# Designing a minibinder against MobC

Target sequence: MEKKTNKWISIRTKPGDYDAIYNRFQQTTCRNLSQYARQVLLNKPVVLKYRNQSADEILSALIGIKNEISAIGNNYNQEVKRLHTLKDSPEMLTWILSNELRHKQLLDFIRDIFFKLEKIHESCMQK

Starting binder sequence: MSPMKLIRKLFRVLLAIMPFFRALEEILELAREKRENNPDGELTDEDKEEVLAKAKKFLEKFGPGGAQDAYDKIMNSDDD

The predicted pose of the binder on its target:
Amino acid sequence: MEKKTNKWISIRTKPGDYDAIYNRFQQTTCRNLSQYARQVLLNKPVVLKYRNQSADEILSALIGIKNEISAIGNNYNQEVKRLHTLKDSPEMLTWILSNELRHKQLLDFIRDIFFKLEKIHESCMQK
Amino acid sequence: MSPMKLIRKLFRVLLAIMPFFRALEEILELAREKRENNPDGELTDEDKEEVLAKAKKFLEKFGPGGAQDAYDKIMNSDDD
Repeated sequence: MEKKTNKWISIRTKPGDYDAIYNRFQQTTCRNLSQYARQVLLNKPVVLKYRNQSADEILSALIGIKNEISAIGNNYNQEVKRLHTLKDSPEMLTWILSNELRHKQLLDFIRDIFFKLEKIHESCMQK
Repeated sequence: MSPMKLIRKLFRVLLAIMPFFRALEEILELAREKRENNPDGELTDEDKEEVLAKAKKFLEKFGPGGAQDAYDKIMNSDDD
């Protein structure tokens, strides 16, 4: 049986295609682009970094959401304390009306948090 | 703490605080509706008393620190 040497495959790509291939390679645990290309061309499994990065990214996003919810709770506490302090005074109505836009923005922010948390939950259920 | 445990705790906190923010928004919607129904776009003295009455009922239902206390209790819980 003849001794075989390594052979090269050279592939000319358009600039946009090269960038797309390289970006997909960078998402994998492959050591270099040649390894990535070989695995794909041989239809072999390619392990994605995102399994571990996805867990880290999920935890980072959840910590961010936790901090946002904590700030909302603190805002609630401050608002209720302020309203109790102003109870039975004419300043209570002034304070309520002057904060109307801020309260609408806060409610929209809470709805965005619900949406983000639902997306993260769906992502976890698919794994 | 696992990501799934944290997700469930965060949902529980959001659901615990949502009634406060909805009730506060209802007060603001009442004020907005009164302004829109008035020709000058301002609250009458009767409208102001109605908004304040709703705000007083809100304060009877929601004590200070309630949302932060719920957050702390849920987030520091060992059980789901």

## The site

The target is the plasmid mobilization relaxosome protein MobC from Chitinophaga, and the site is a long, mostly helical surface. Helix 1 of the 80-residue binder runs from target Leu59 and Leu62, past Phe114 and Tyr76, to Glu100. Helix 2 meets target Leu83, Met92 and Leu93, the following loop reaches His84, and helix 3 lies near Ile69.

All structures and outcomes here are a model's predictions, plausible but untested by experiment. Each variant is compared with the parent sequence, meaning the best design so far, and mutations always refer to the binder.

## Contacts along the three helices

How is binding affected by L59F, in helix 2?

Result: Negatively, the model predicts. Binder Leu59 rests against target Leu83, His84, Lys87 and Met92. With phenylalanine there is no reliable pose to inspect, though a broad, rigid ring may fit this spot less well than a branched chain. Leucine stays.

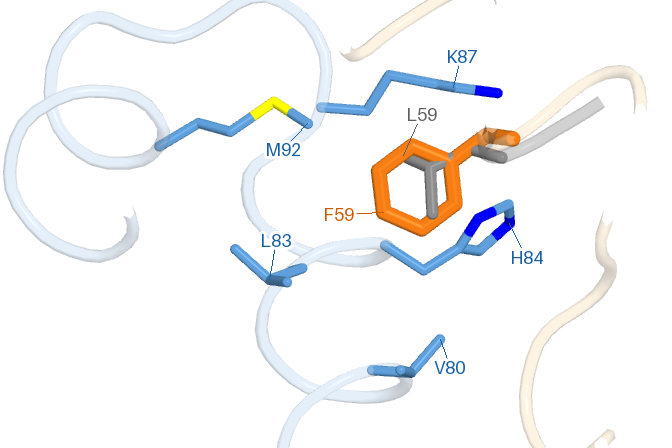
L59F beside target Leu83, His84, Lys87 and Met92, with the old side chain gray, the new one orange and target residues blue. Throughout, dashed lines are the polar contacts of just the one model drawn; the text counts only contacts that most of the models share.

Would I7V and L28E, both in helix 1, make the binder better?

Result: Probably not; it looks worse. In the parent sequence, Ile7 touches target Leu62, Leu117, His121 and Cys124, while Leu28 touches target Ile96, Glu100 and His103. The variant cannot be placed with confidence. Valine offers less hydrophobic surface and glutamate could repel target Glu100, so either may be responsible. Neither is kept.

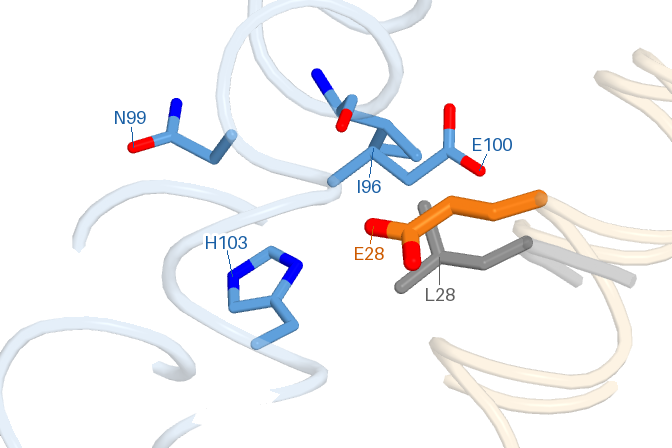
L28E with target Ile96, Asn99, Glu100 and His103.

Does the binder bind the target better with E25V in helix 1, plus A67L and Q68R in helix 3?

Result: No, predicted binding is worse. Binder positions 25 and 67 keep their partners, target Leu107 and Tyr76. Arg68 forms a hydrogen bond to target Ser70, which Gln68 only grazes. However, binder Arg32 now lies near target Lys104, and repulsion between these positive charges may offset that gain. All three mutations are dropped.

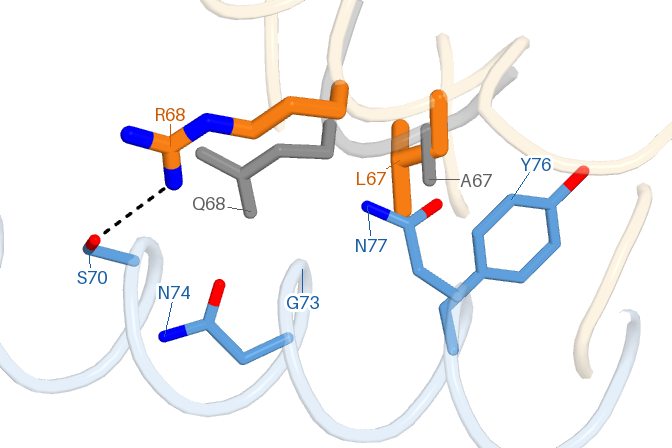
Q68R and A67L with target Ser70, Asn74, Tyr76 and Asn77.

How is the thermodynamic favourability of binding affected by A55W, in helix 2?

Result: It is predicted to go down. Binder Ala55 lightly brushes target Met92 and Ile96, and tryptophan yields no dependable pose. The gap may be too small for so large a side chain, so light contact need not mean spare room. Alanine stays.

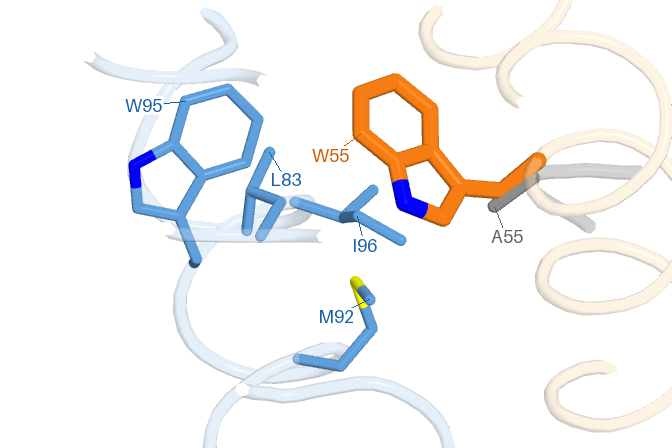
A55W with target Leu83, Met92, Trp95 and Ile96.

How is binding affected by L6M, near the start of helix 1?

Result: It isn't, really, according to the model. Both side chains lean on target Leu62, as expected when one hydrophobic residue replaces another of similar size. Binder Ile7 and Leu10 pick up target Ile120 and Ile65, respectively, without evident benefit. The parent sequence is unchanged.

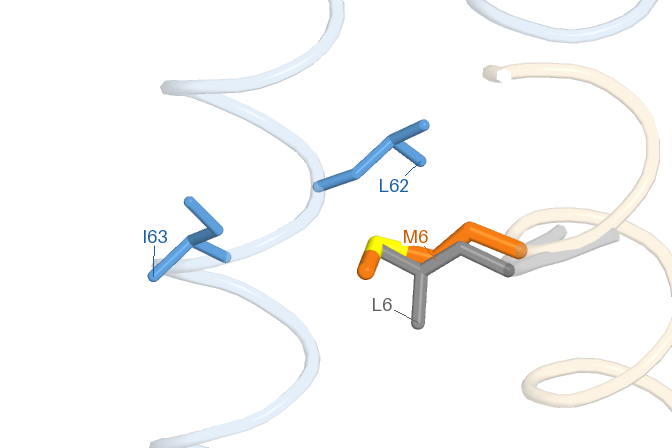
L6M with target Leu62 and Ile63.

## Helix 1 and the loop after helix 2

Would L28F in helix 1 and G63M in the loop make the binder better?

Result: Probably, yes, and by a large margin. Phe28 keeps leucine's contacts with target Ile96, Glu100 and His103 and extends to Trp95 and Asn99. Met63 settles against target His84, which glycine hardly reaches. Binder Leu24 also gains target Tyr76 and Glu79, although a few contacts elsewhere disappear. Both larger side chains plausibly cover surface that was underused, but their contributions cannot be separated. This variant becomes the parent sequence.

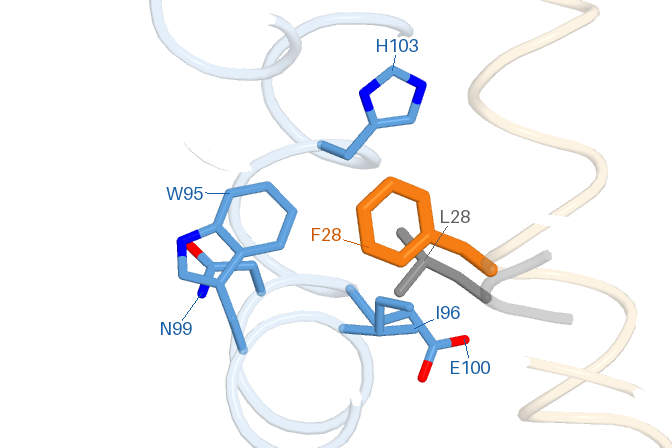
L28F with target Trp95, Ile96, Asn99, Glu100 and His103.

Does the binder bind the target better with F20Y in helix 1, L59Y in helix 2 and P64W in the loop?

Result: No, it is expected to bind worse. Tyr20 stays on target Tyr76. Tyr59 gives up target Leu83 and His84, keeping Lys87 and adding Met92, while Trp64 trades target His84 for Asn77. Binder Met63 also leaves target His84, and Phe62 loses its backbone hydrogen bond to it. The bulky rings may pull this region away from the histidine. None is kept.

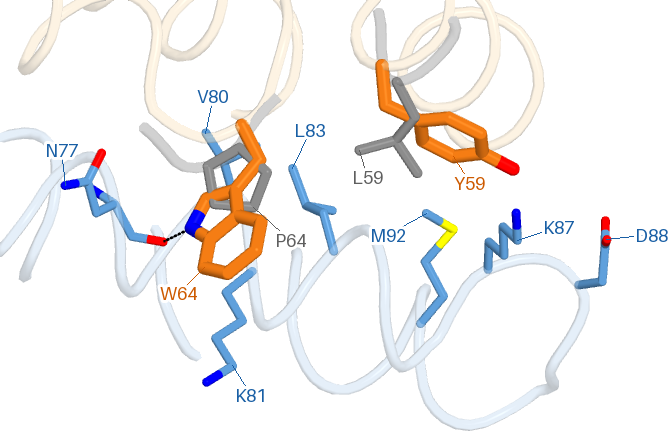
P64W and L59Y with target Asn77, Val80, Lys81, Lys87 and Met92.

How is the thermodynamic favourability of binding affected by F11Y and L15Q in helix 1, together with L52D in helix 2?

Result: It is essentially unaffected in the prediction. Binder positions 11 and 15 both lose target Phe114, though Tyr11 retains Leu117 and His121. Asp52 only skims target Met92, whereas leucine contacts both Met92 and Leu93. Binder Ala55 gains target Met92. The contacts do not explain why these losses cost so little. The parent sequence stands.

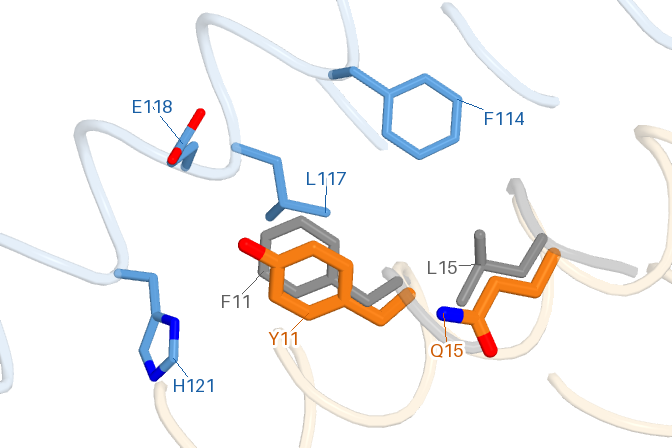
F11Y and L15Q with target Phe114, Leu117, Glu118 and His121.

## Around target Tyr76 and Leu83

How is binding affected by F21M, in the middle of helix 1?

Result: Positively, in the model. Binder Phe21 sits among target Ile72, Tyr76, Leu106 and Ile110. Methionine keeps all four, adds His103 and Leu107, and makes a backbone hydrogen bond with His103. Binder Phe58 also gains target Leu83. A flexible hydrophobic chain probably follows this surface more closely than a rigid ring does. F21M joins the parent sequence.

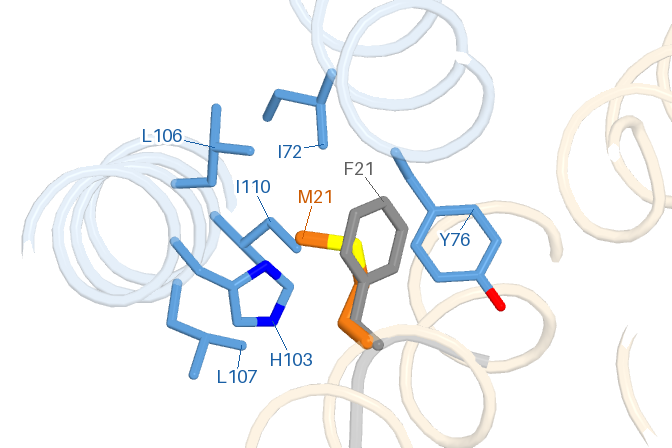
F21M with target Ile72, Tyr76, His103, Leu106, Leu107 and Ile110.

Would L24Y, one turn further along helix 1, make the binder better?

Result: Probably not; the prediction is worse. Binder Leu24 contacts target Tyr76, Glu79 and His103, and tyrosine loses Glu79. The losses spread: binder Ile27 and Val51 leave target Ile96, and Phe58 leaves target Tyr76. The larger ring seems to disturb the fit of its neighbours. Leucine stays.

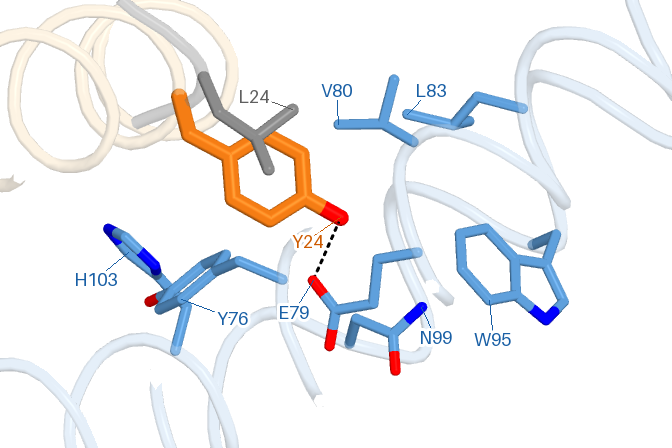
L24Y with target Tyr76, Glu79 and His103.

Does the binder bind the target better with L59F, now on the current parent sequence?

Result: No, predicted binding is far worse. Phenylalanine keeps target Leu83, His84 and Lys87 and adds Met92. Yet binder Phe58 loses target Leu83, Met63 loses target His84, and Phe62's backbone hydrogen bond to His84 disappears. The same two His84 losses accompany Tyr59, suggesting that a ring here displaces the loop. A residue can gain a partner while the interface suffers. Leu59 is retained.

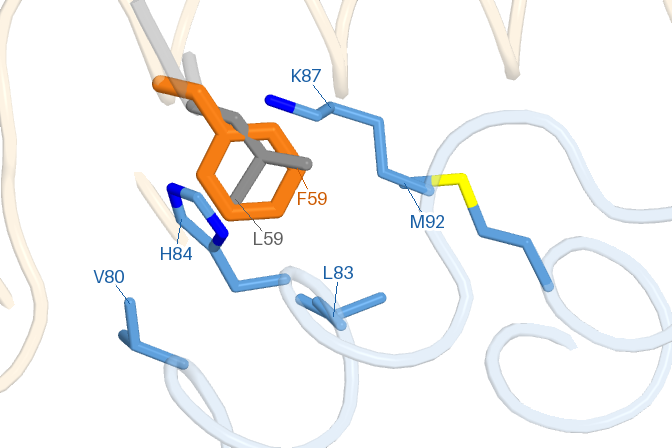
L59F with target Val80, Leu83, His84, Lys87 and Met92.

How is the thermodynamic favourability of binding affected by F58V, in helix 2?

Result: It goes down in the model. Binder Phe58 spans target Tyr76, Val80 and Leu83, whereas valine makes no lasting target contact. Binder Met21 also loses target His103, and Leu59 loses target Lys87. Valine is hydrophobic but probably too short to reach this patch. Phenylalanine stays.

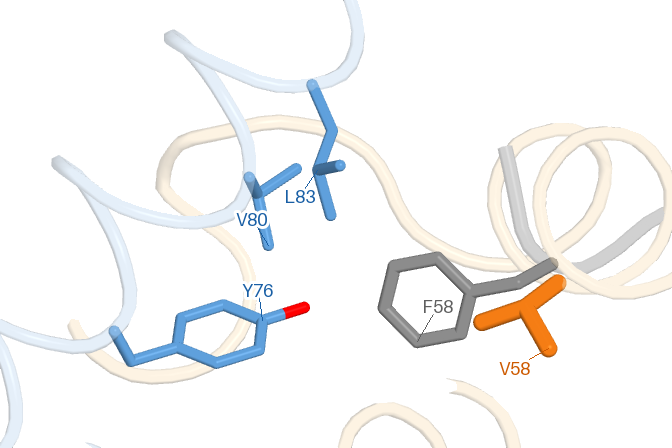
F58V with target Tyr76, Val80 and Leu83.

## Helix 1 and the far end of helix 2

How is binding affected by I7L and F20Q in helix 1, combined with F62Y in the loop?

Result: Positively, by the model's estimate. Leu7 keeps isoleucine's partners, target Leu62, Leu117 and His121, and Tyr62 preserves the backbone hydrogen bond to target His84. Gln20 still lies against target Tyr76, and its polar side chain adds a hydrogen bond that phenylalanine cannot make. Binder Leu14 gains target Ile110, while Met4 and Phe11 lose target His121 and Arg35 loses its salt bridge to target Glu100. The new hydrogen bond may help, but no mutation is tested alone. All three enter the parent sequence.

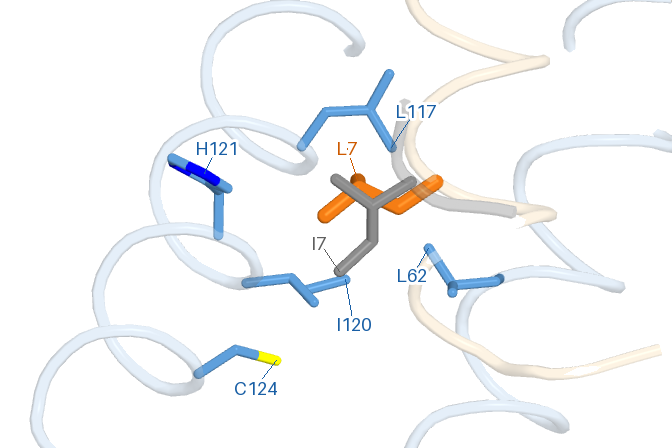
I7L with target Leu62, Leu117, Ile120, His121 and Cys124.

Would L6Y, in helix 1, make the binder better?

Result: Probably not; it looks unchanged. Binder Leu6 touches only target Leu62, while tyrosine also reaches target Leu59, Ile63 and Lys66. As with methionine, the change makes little difference, perhaps because position 6 lies near the edge of the interface. Leucine stays.

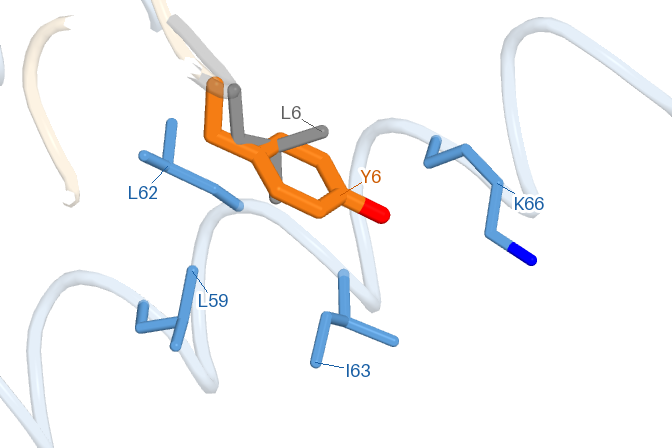
L6Y with target Leu59, Leu62, Ile63 and Lys66.

Does the binder bind the target better with M18G in helix 1 and F58L in helix 2?

Result: No, the model expects weaker binding. Neither new residue holds a stable contact: Gly18 gives up target Ile110 and Phe114, and Leu58 gives up target Tyr76, Val80 and Leu83. Glycine also tends to destabilize helices. Binder Arg35 regains its salt bridge to target Glu100, but this apparently cannot make up for the lost packing. Both mutations are discarded, and their separate costs are unknown.

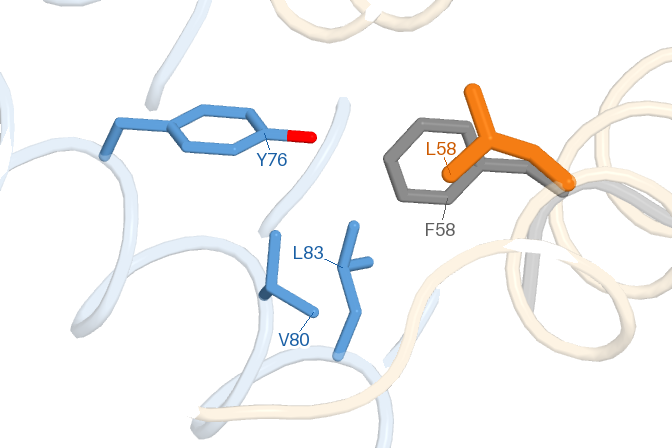
F58L with target Tyr76, Val80 and Leu83.

How is the thermodynamic favourability of binding affected by F58M in helix 2 and Y62H in the loop?

Result: It is computed to fall. Unlike phenylalanine, Met58 only brushes target Tyr76 and Val80 and misses Leu83. His62 keeps the backbone hydrogen bond to target His84, while binder Gln20's hydrogen bond with target Tyr76 switches to a backbone one. Losing the ring at position 58 is the likelier cause, given the valine result, though His62 may contribute. Neither is kept.

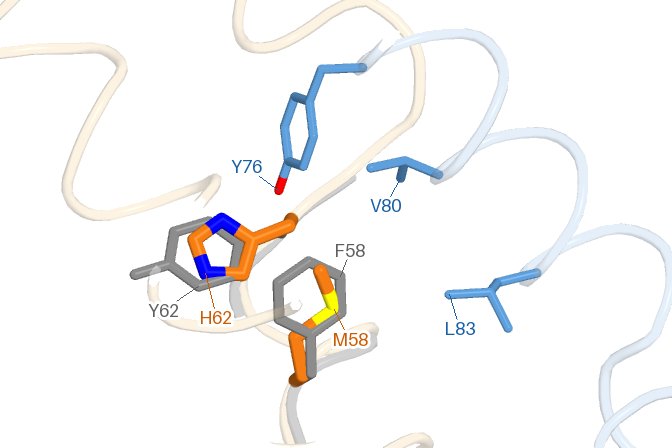
Y62H and F58M with target Tyr76, Val80 and Leu83.

How is binding affected by M63L, in the loop?

Result: Hardly at all, the model suggests. Binder Met63 lies against target His84, while leucine just grazes His84 and Val80. Binder Pro64 loses target Lys81, and Gly65 loses a backbone hydrogen bond to target Asn77. These contacts appear dispensable here. Methionine stays.

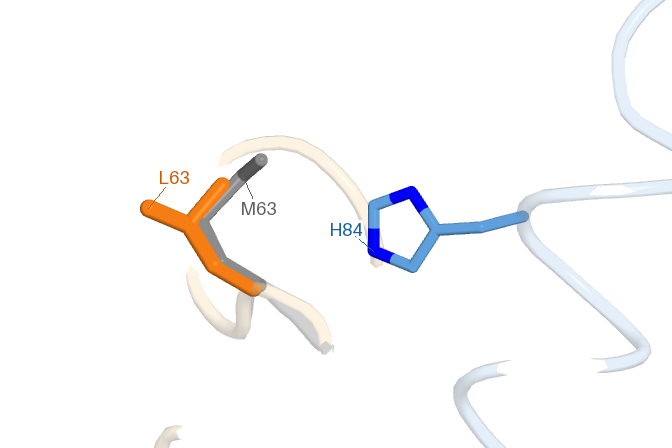
M63L with target His84.

## What this target wants

The best design carries I7L, F20Q, F21M, L28F, F62Y and G63M. Its interface is modelled with confidence, and its predicted binding is far better than that of the starting binder.

Final sequence: MSPMKLLRKLFRVLLAIMPQMRALEEIFELAREKRENNPDGELTDEDKEEVLAKAKKFLEKYMPGGAQDAYDKIMNSDDD

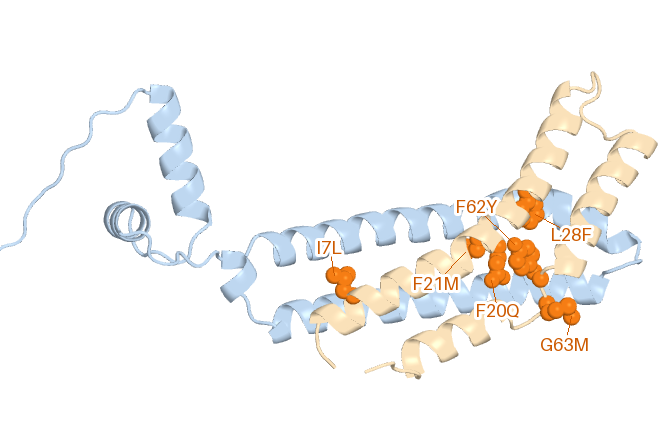
The final complex, with the target pale blue, the binder pale orange and side chains that differ from the start shown as orange spheres.

The predictions favor a long hydrophobic face on helix 1, with binder Leu7, Leu10, Leu14 and Met18 covering the surface around target Leu62, Ile69, Ile110 and Leu117. Single mutations give the clearest preferences: flexible methionine at 21 between target Ile72 and Leu107, leucine at 24 beside target Tyr76, an aromatic ring at 58 across target Tyr76, Val80 and Leu83, and leucine at 59 next to target His84.

Binder Phe28 near target Trp95 and Gln20 hydrogen-bonded to target Tyr76 are also favored, though only as parts of combinations. Position 6 tolerates leucine, methionine or tyrosine, and position 63 either methionine or leucine.

The predictions argue against tryptophan at 55, tyrosine at 24, a ring at 59 and smaller side chains at 58. They favor keeping the binder's loop against target His84, and judging each added contact by what it costs the neighbouring residues.